User: How does this nanobody sit on its target, a cyclic-phosphate processing Receiver domain-containing protein?

Target: MELTKRLLFLDEIRYPIEAHHYTKQDIFLRKDWHIVRNYEQFVSRILEKGLPEMISFDHDLADEHYLNPDSQEFVEKTGYDCAKWLVEYCMDNYLDLPKFYCHSMNPVGKENIESLLKNFKNY

Starting nanobody: QVQLVESGGGLVQPGGSLRLSCAASRSSSRIVYVGWYRQAPGKERESVASHRFLSPPKYADSVKGRFTISRDNAKNTVYLQMNSLKPEDTAVYYCTTRALRERELSWGQGTQVTVSS

Computed backbone of the complex, before any changes:
């Protein structure tokens, strides 16, 4: 029987244990975290496996695939963009949000992600 | 079983203003789409204004700059502010919503707006 990865951790470089050190959240000690490093991996994981039990977000992903001064296709994607995609996915599929946390050390990014998700959850 | 009750309609002179309200009595599911439609005598029902969560509001060309859709989540109420009203705005106005878990729109019974001298 394979161990199911029920939790999703979005962070460019860190592991859940590192987030435990500064957040003090014991949830990061669980062994069933799947780690995604950018927007594309975040979206692909959810499309392939469905919604996880919980998602923990970082904001700063440094996704170079989307850097461009052009008007349309080349925009840096952040954890906020992942959160926006998640909300639209839930709306389009008639689903409630999973549990969520934001482990970002970027205070503005953290507030933006938390405000979006909390506003949708309570909306 | 969402119930929607529109209010705020009435008779107004050209150039006047009205604010329509739509109270939703349902408390169980998150409303992710709100909209206003209207139907004038002899015409098909048309979208006037709508707002989907995370998207900018959309407006029919005939009302852009004059009408504003808004929402008060604490009161579970949707509004349509109608300014610079014209006789062609005369219609029954319907509120509509979609809850997160529902595929279909819920509709109110409508409120009459008449713009006449």
């Amino acid at each position: 029987m394979e161990l199911t990865k029920r939790l999703l951790f979005l962070d460019e470089i860190r592991y859940p244990i590192e987030a435990h050190h500064y957040t003090k959240q014991d949830i990061f000690l669980r062994k069933d975290w799947h780690i995604v490093r950018n927007y594309e991996q975040f979206v692909s994981r959810i499309l392939e496996k469905g919604l996880p039990e919980m998602i923990s977000f970082d904001h700063d992903l440094a996704d170079e695939h989307y850097l461009n001064p052009d008007s349309q296709e080349f925009v840096e994607k952040t954890g906020y963009d992942c959160a926006k995609w998640l909300v639209e996915y839930c709306m389009d599929n008639y689903l409630d949000l999973p549990k969520f946390y934001c482990h970002s050390m970027n205070p503005v990014g953290k507030e933006n992600i938390e405000s979006l998700l909390k506003n949708f959850k309570n909306y | 079983q969402v119930q929607l009750v529109e209010s705020g309609g009435g008779l107004v002179q050209p150039g006047g203003s009205l604010r329509l309200s739509c109270a939703a009595s349902r408390s169980s599911s998150r409303i992710v789409y709100v909209g206003w439609y209207r139907q004038a005598p002899g015409k098909e029902r048309e979208s006037v204004a709508s707002h989907r969560f995370l998207s900018p509001p959309k407006y029919a060309d005939s009302v852009k700059g004059r009408f504003t859709i808004s929402r008060d989540n604490a009161k579970n109420t949707v509004y349509l502010q109608m300014n610079s009203l014209k006789p062609e705005d005369t219609a029954v106005y319907y509120c509509t919503t979609r809850a997160l878990r529902e595929r279909e729109l819920s509709w109110g019974q409508g409120t009459q707006v008449t713009v006449s001298s």

Advisor: Its CDR loops cover the target's helical residues V87, M91, L116 and F120 and reach loop residues Y94 to D96 and Y123. All structures and binding changes here are computed, not measured. Numbering is sequential along each chain, and edits always refer to the binder.

User: In CDR2, R52 forms a salt bridge with target D92, while F53 packs against target V87, M91, N119, F120 and Y123. Is binding enhanced by R52G+F53I?

Advisor: No, it is predicted to be greatly diminished, with no reliable pose. Losing the charge, the ring or both could be responsible.

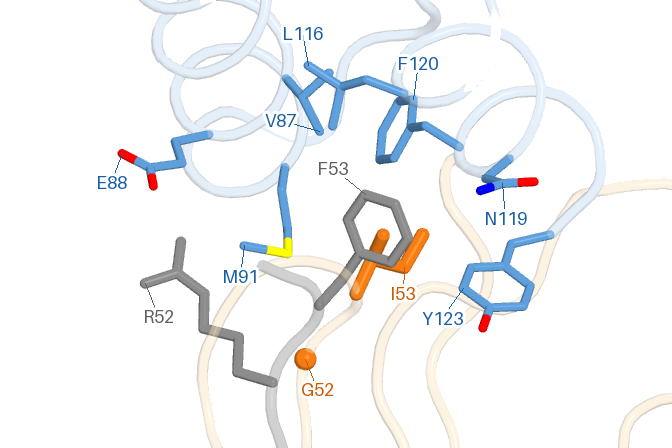
R52G+F53I near target V87, M91 and F120, with old side chains gray, new ones orange and target residues blue. These views use one predicted model apiece and draw its polar contacts as dashes; the text follows the consensus of the predictions, so the two can differ.

User: In CDR3, R98 hydrogen-bonds to the target's M91 backbone and leans on its Y94, which E102 grazes. Does R98Y+E102S bind better?

Advisor: No, far worse in the prediction, and its placement is uncertain. Tyrosine may be unable to reproduce arginine's backbone bond.

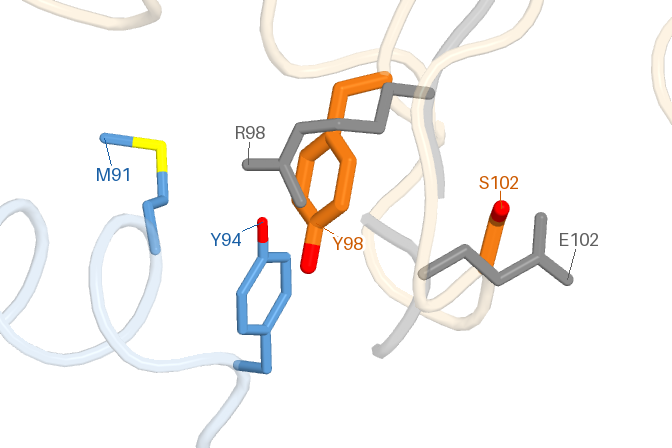
R98Y+E102S near target M91 and Y94.

User: V32 in CDR1 touches target M91 and F120, and R103 in CDR3 touches target Y94. Is V32M+R103F worth it?

Advisor: Probably not; binding is predicted to fall sharply. No dependable pose emerges to show which edit hurts.

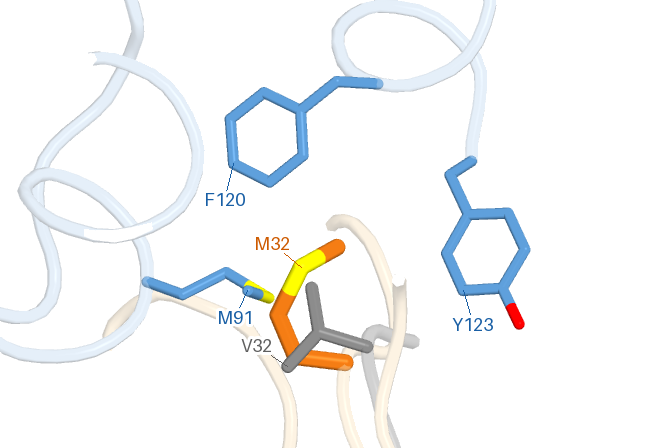
V32M near target M91 and F120.

User: R30 in CDR1 bonds to the target's K121 backbone and lies along K121 to Y123. L54 in CDR2 touches target K84, V87 and L116. Will the target be bound less tightly after R30F+L54N?

Advisor: Yes, less tightly, the prediction says, without settling on a pose. Polar asparagine may suit that largely greasy patch poorly.

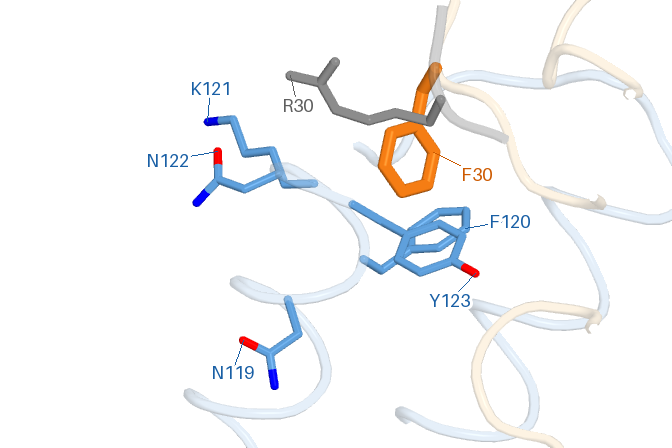
R30F near target K121 to Y123.

User: Is binding enhanced by L54M+P57E, which changes that same leucine and a CDR2 proline with no steady target contact?

Advisor: Yes, it is predicted to be enhanced, and this becomes the parent sequence. M54 keeps leucine's partners and adds target E88. E57 makes no steady contact, though an indirect contribution is possible.

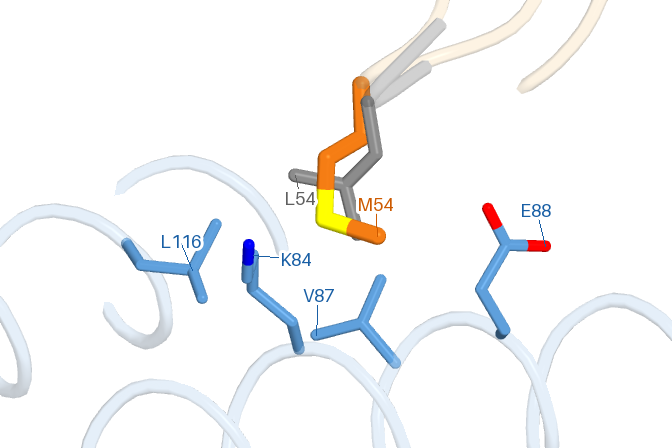
L54M near target K84, V87, E88 and L116.

User: R30 now also pairs with target D96 and bonds to the target's F120 backbone. Does R30P+M54L, which restores the leucine, bind better?

Advisor: Yes, better by prediction, making it the parent sequence, with E57 retained. P30 rests on target K121 and Y123 without arginine's bonds, and L54 gives up target E88. The contacts don't explain the gain; proline might stiffen the loop.

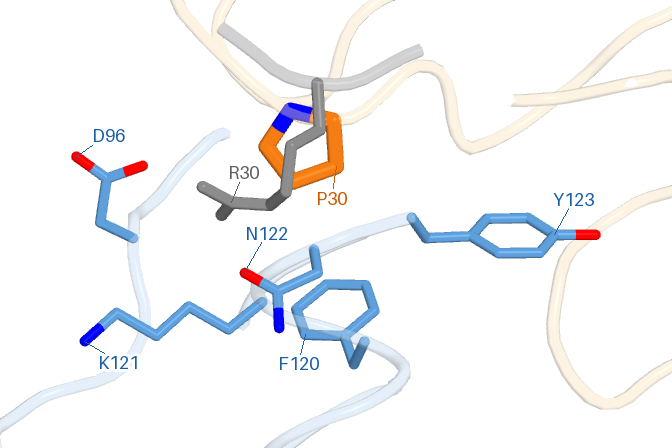
R30P near target D96 and F120 to Y123.

User: L100 in CDR3 nestles against target M91, L95 and F120, and L54 against target K84, V87 and L116. Is L54V+L100V worth trying?

Advisor: Probably not; a large drop in binding is expected. V54 only grazes the target, and V100 keeps just target M91. Valine seems too short at one or both sites.

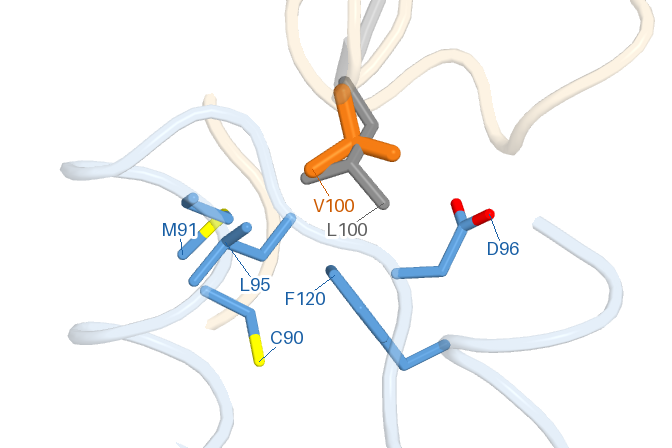
L100V near target M91, L95 and F120.

User: F53 currently covers target V87, M91, L116, F120 and Y123. Will the target be bound less tightly after F53I+L100M?

Advisor: Yes, much less tightly, as modelled. I53 retains only target F120, while M100 trades target L95 for C90 and L97. Binder R52 loses its contacts with target E88 and M91, and binder P30 shifts from target K121 to F120. Removing the ring plausibly unsettles the interface.

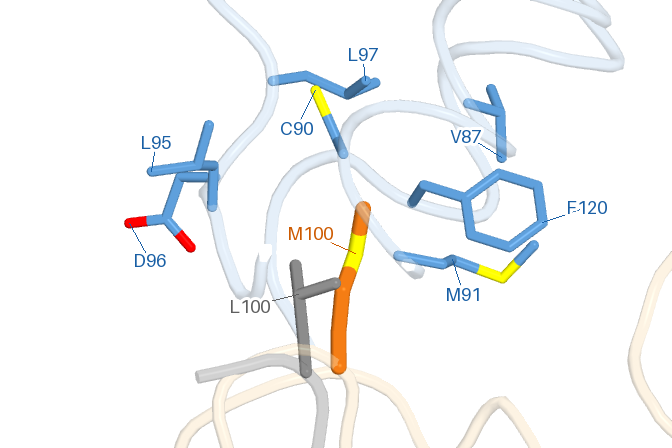
L100M near target C90, M91, L95 and L97.

User: P30 touches target K121 and Y123, and V32 touches target M91 and F120. Is binding enhanced by P30Y+V32L?

Advisor: No, predicted binding is greatly diminished, and the pose is unresolved. The larger side chains may crowd CDR1.

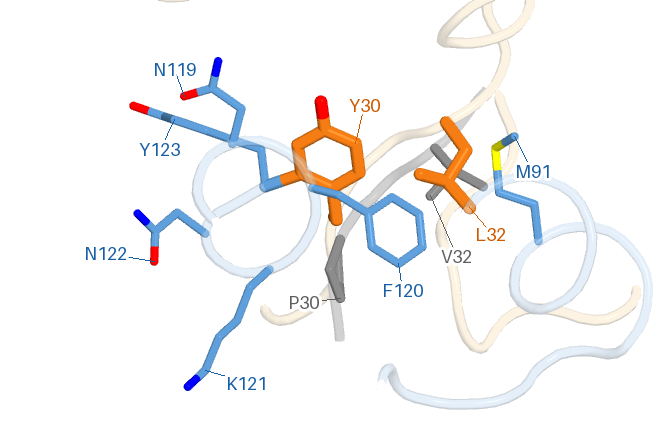
P30Y+V32L near target M91, F120, K121 and Y123.

User: R101 in CDR3 forms a salt bridge with target D96, and L54 still meets target K84, V87 and L116. Does L54F+R101Y bind better?

Advisor: No, it is predicted to bind far worse, with no trustworthy placement. Tyrosine cannot supply the positive charge, and phenylalanine may be too bulky.

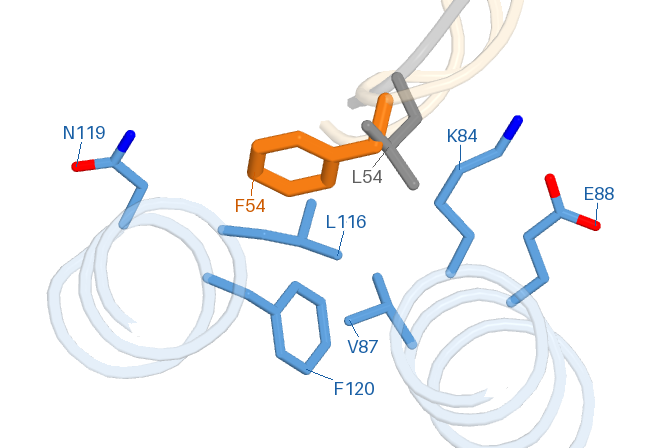
L54F near target K84, V87 and L116.

User: Thinking about I31L+R101Y, where I31 in CDR1 only brushes target Y123. Worth it?

Advisor: Probably not; the prediction is a steep loss and no clear pose. R101Y recurring in a weaker variant suggests that the salt bridge matters, without isolating it.

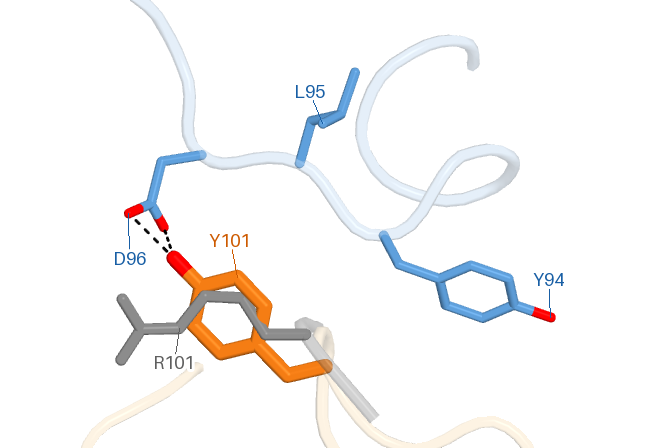
R101Y near target Y94, L95 and D96.

User: H51 in CDR2 grazes target Y123, which F53 also touches. Will the target be bound less tightly after H51R+F53L?

Advisor: Yes, far less tightly by prediction, with the placement in doubt. Leucine may not replace the ring's broad face, though the arginine could also interfere.

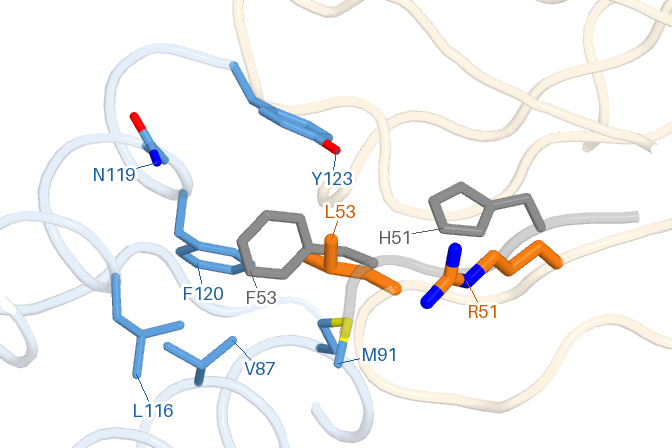
H51R+F53L near target M91, F120 and Y123.

User: Is binding enhanced by P30S+R103I, given that P30 rests on target K121 and Y123, and R103 on target Y94?

Advisor: No, computed binding is greatly diminished. Yet S30 bonds to the target's F120 and K121 backbone and keeps Y123, while I103 still touches target Y94. These contacts don't explain the loss.

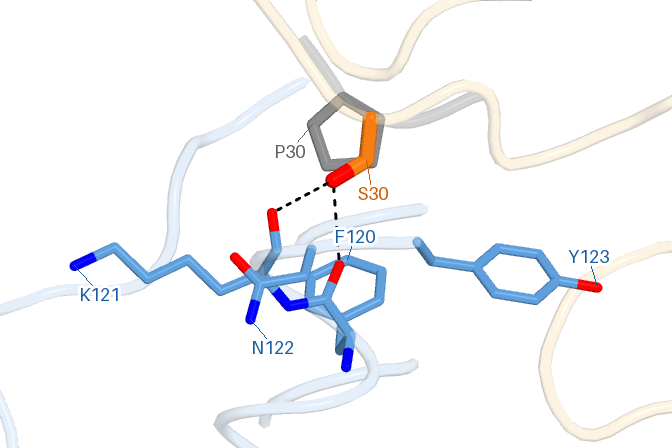
P30S near target F120, K121 and Y123.

User: F53 and L100 both press on target M91 and F120. Does F53L+L100I bind better?

Advisor: No, far worse in the prediction, which finds no convincing pose. Both residues stay hydrophobic, so shape probably matters too.

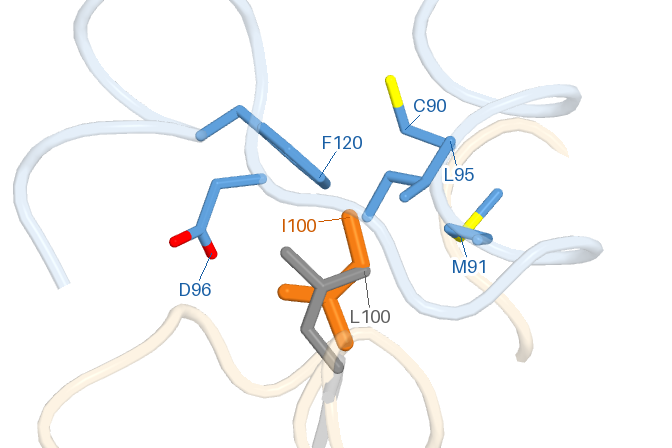
L100I near target M91, L95 and F120.

User: V32 packs against target M91 and F120, and R98 bonds to the target's M91 backbone. Is V32F+R98L worth it?

Advisor: Probably not; binding is expected to fall heavily, and the pose is uncertain. Leucine's side chain cannot make that bond, and phenylalanine may overfill valine's space.

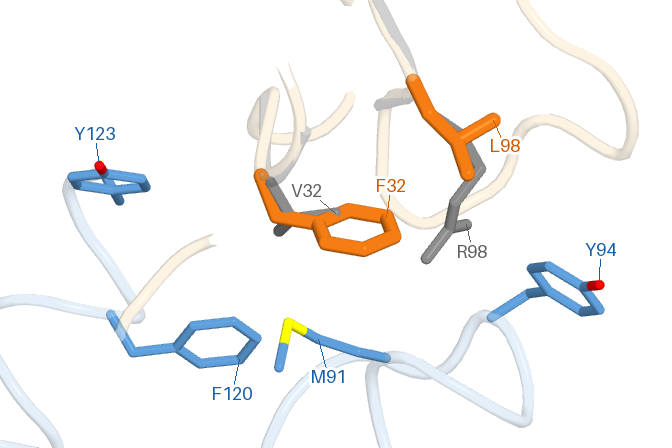
V32F+R98L, laid onto the parent sequence's pose, near target M91, Y94 and F120.

User: F53 and L54 share target V87 and L116. Will the target be bound less tightly after F53N+L54F?

Advisor: Yes, much less tightly, as predicted, with no firm placement. A ring next door apparently cannot compensate for a small polar residue at 53.

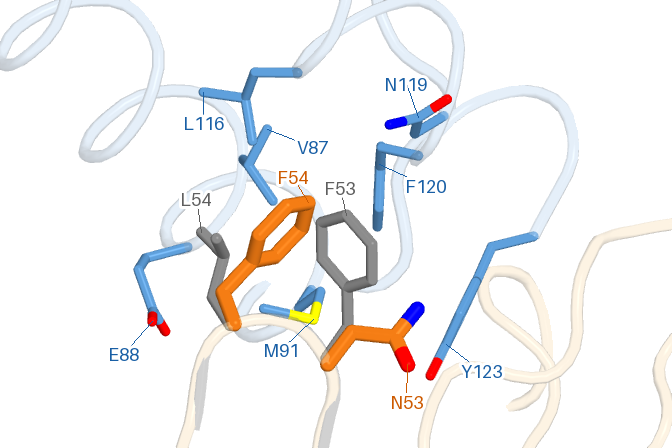
F53N+L54F, laid onto the parent sequence's pose, near target V87, M91, L116 and F120.

User: Is binding enhanced by V32L+L54F, altering the contacts with target M91 and F120 and with target K84, V87 and L116?

Advisor: No, it is predicted to be sharply diminished, without a reliable pose. Both edits add bulk, so crowding is plausible.

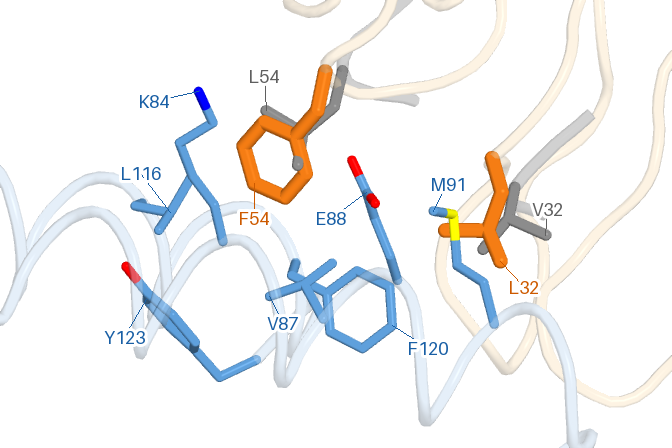
V32L+L54F near target V87, M91, L116 and F120.

User: P30 meets target K121 and Y123, and L100 meets target M91, L95 and F120. Does P30L+L100I bind better?

Advisor: No, predicted binding is far worse. L30 swaps target Y123 for F120, and binder H51 now packs against that tyrosine. I100 gains target C90 but loses M91, perhaps because its earlier branch fits less well.

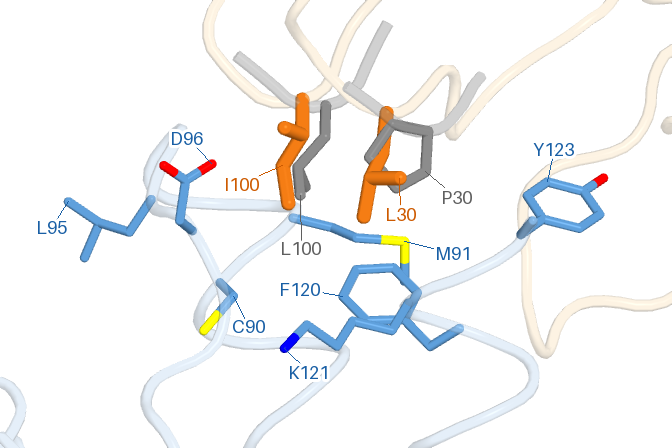
P30L+L100I near target C90, M91, F120 and K121.

User: Is P30Q+V32I worth it, with P30 on target K121 and Y123, and V32 on target M91 and F120?

Advisor: Probably, yes. A gain in binding is predicted, and both edits are kept. Q30 bonds to the target's F120 backbone and retains Y123. I32 keeps valine's partners, perhaps filling the space better while preserving its branching. Neither edit can be credited alone, and S30 also made that bond in a weaker variant.

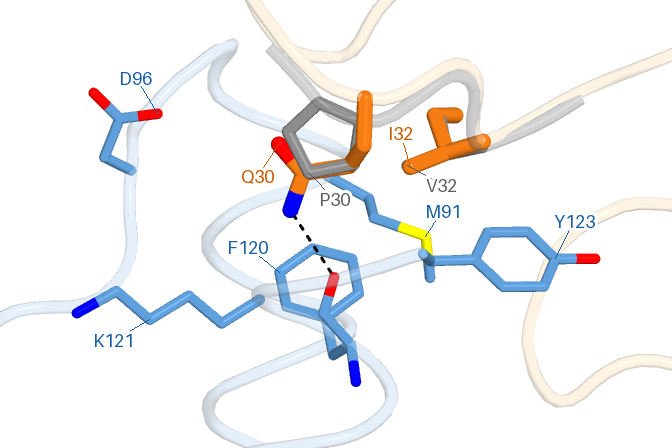
P30Q+V32I near target M91, F120 and Y123.

User: Which design is best overall?

Advisor: That last variant, which carries R30Q+V32I+P57E relative to the start. It is predicted to bind far better than the starting design, with a confidently modelled interface.

Final nanobody: QVQLVESGGGLVQPGGSLRLSCAASRSSSQIIYVGWYRQAPGKERESVASHRFLSPEKYADSVKGRFTISRDNAKNTVYLQMNSLKPEDTAVYYCTTRALRERELSWGQGTQVTVSS

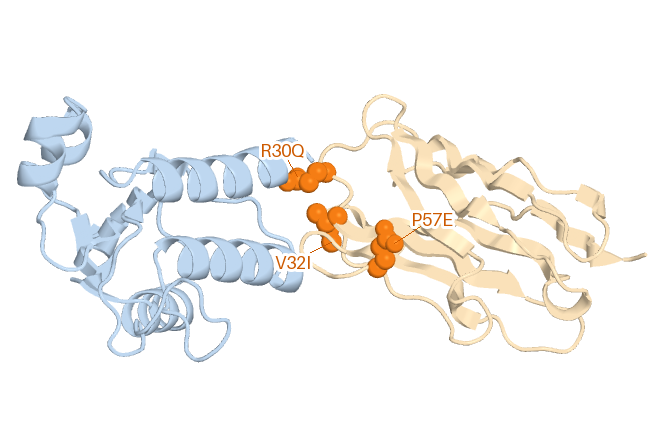
The final complex, with target pale blue, binder pale orange and side chains differing from the start as orange spheres.

User: What does this target want from a binder?

Advisor: The predictions favor closely fitted hydrophobic side chains over target V87, M91, L95, L116 and F120: phenylalanine at binder position 53, leucine at 100, leucine or methionine at 54, and isoleucine or valine at 32.

Around that core, they favor keeping the binder's arginines: R52 for target E88 and D92, R101 for target D96, R98 for the target's M91 backbone, and R103 against target Y94. Binder position 30 accepts glutamine or proline beside target Y123, which framework R71 also touches.

They disfavor variants that remove the ring at 53, shorten or reshape 100, put aromatic, short or polar residues at 54, enlarge 32 with anything tried but isoleucine, or replace those arginines. Because the edits come in pairs, each single-position preference remains an inference.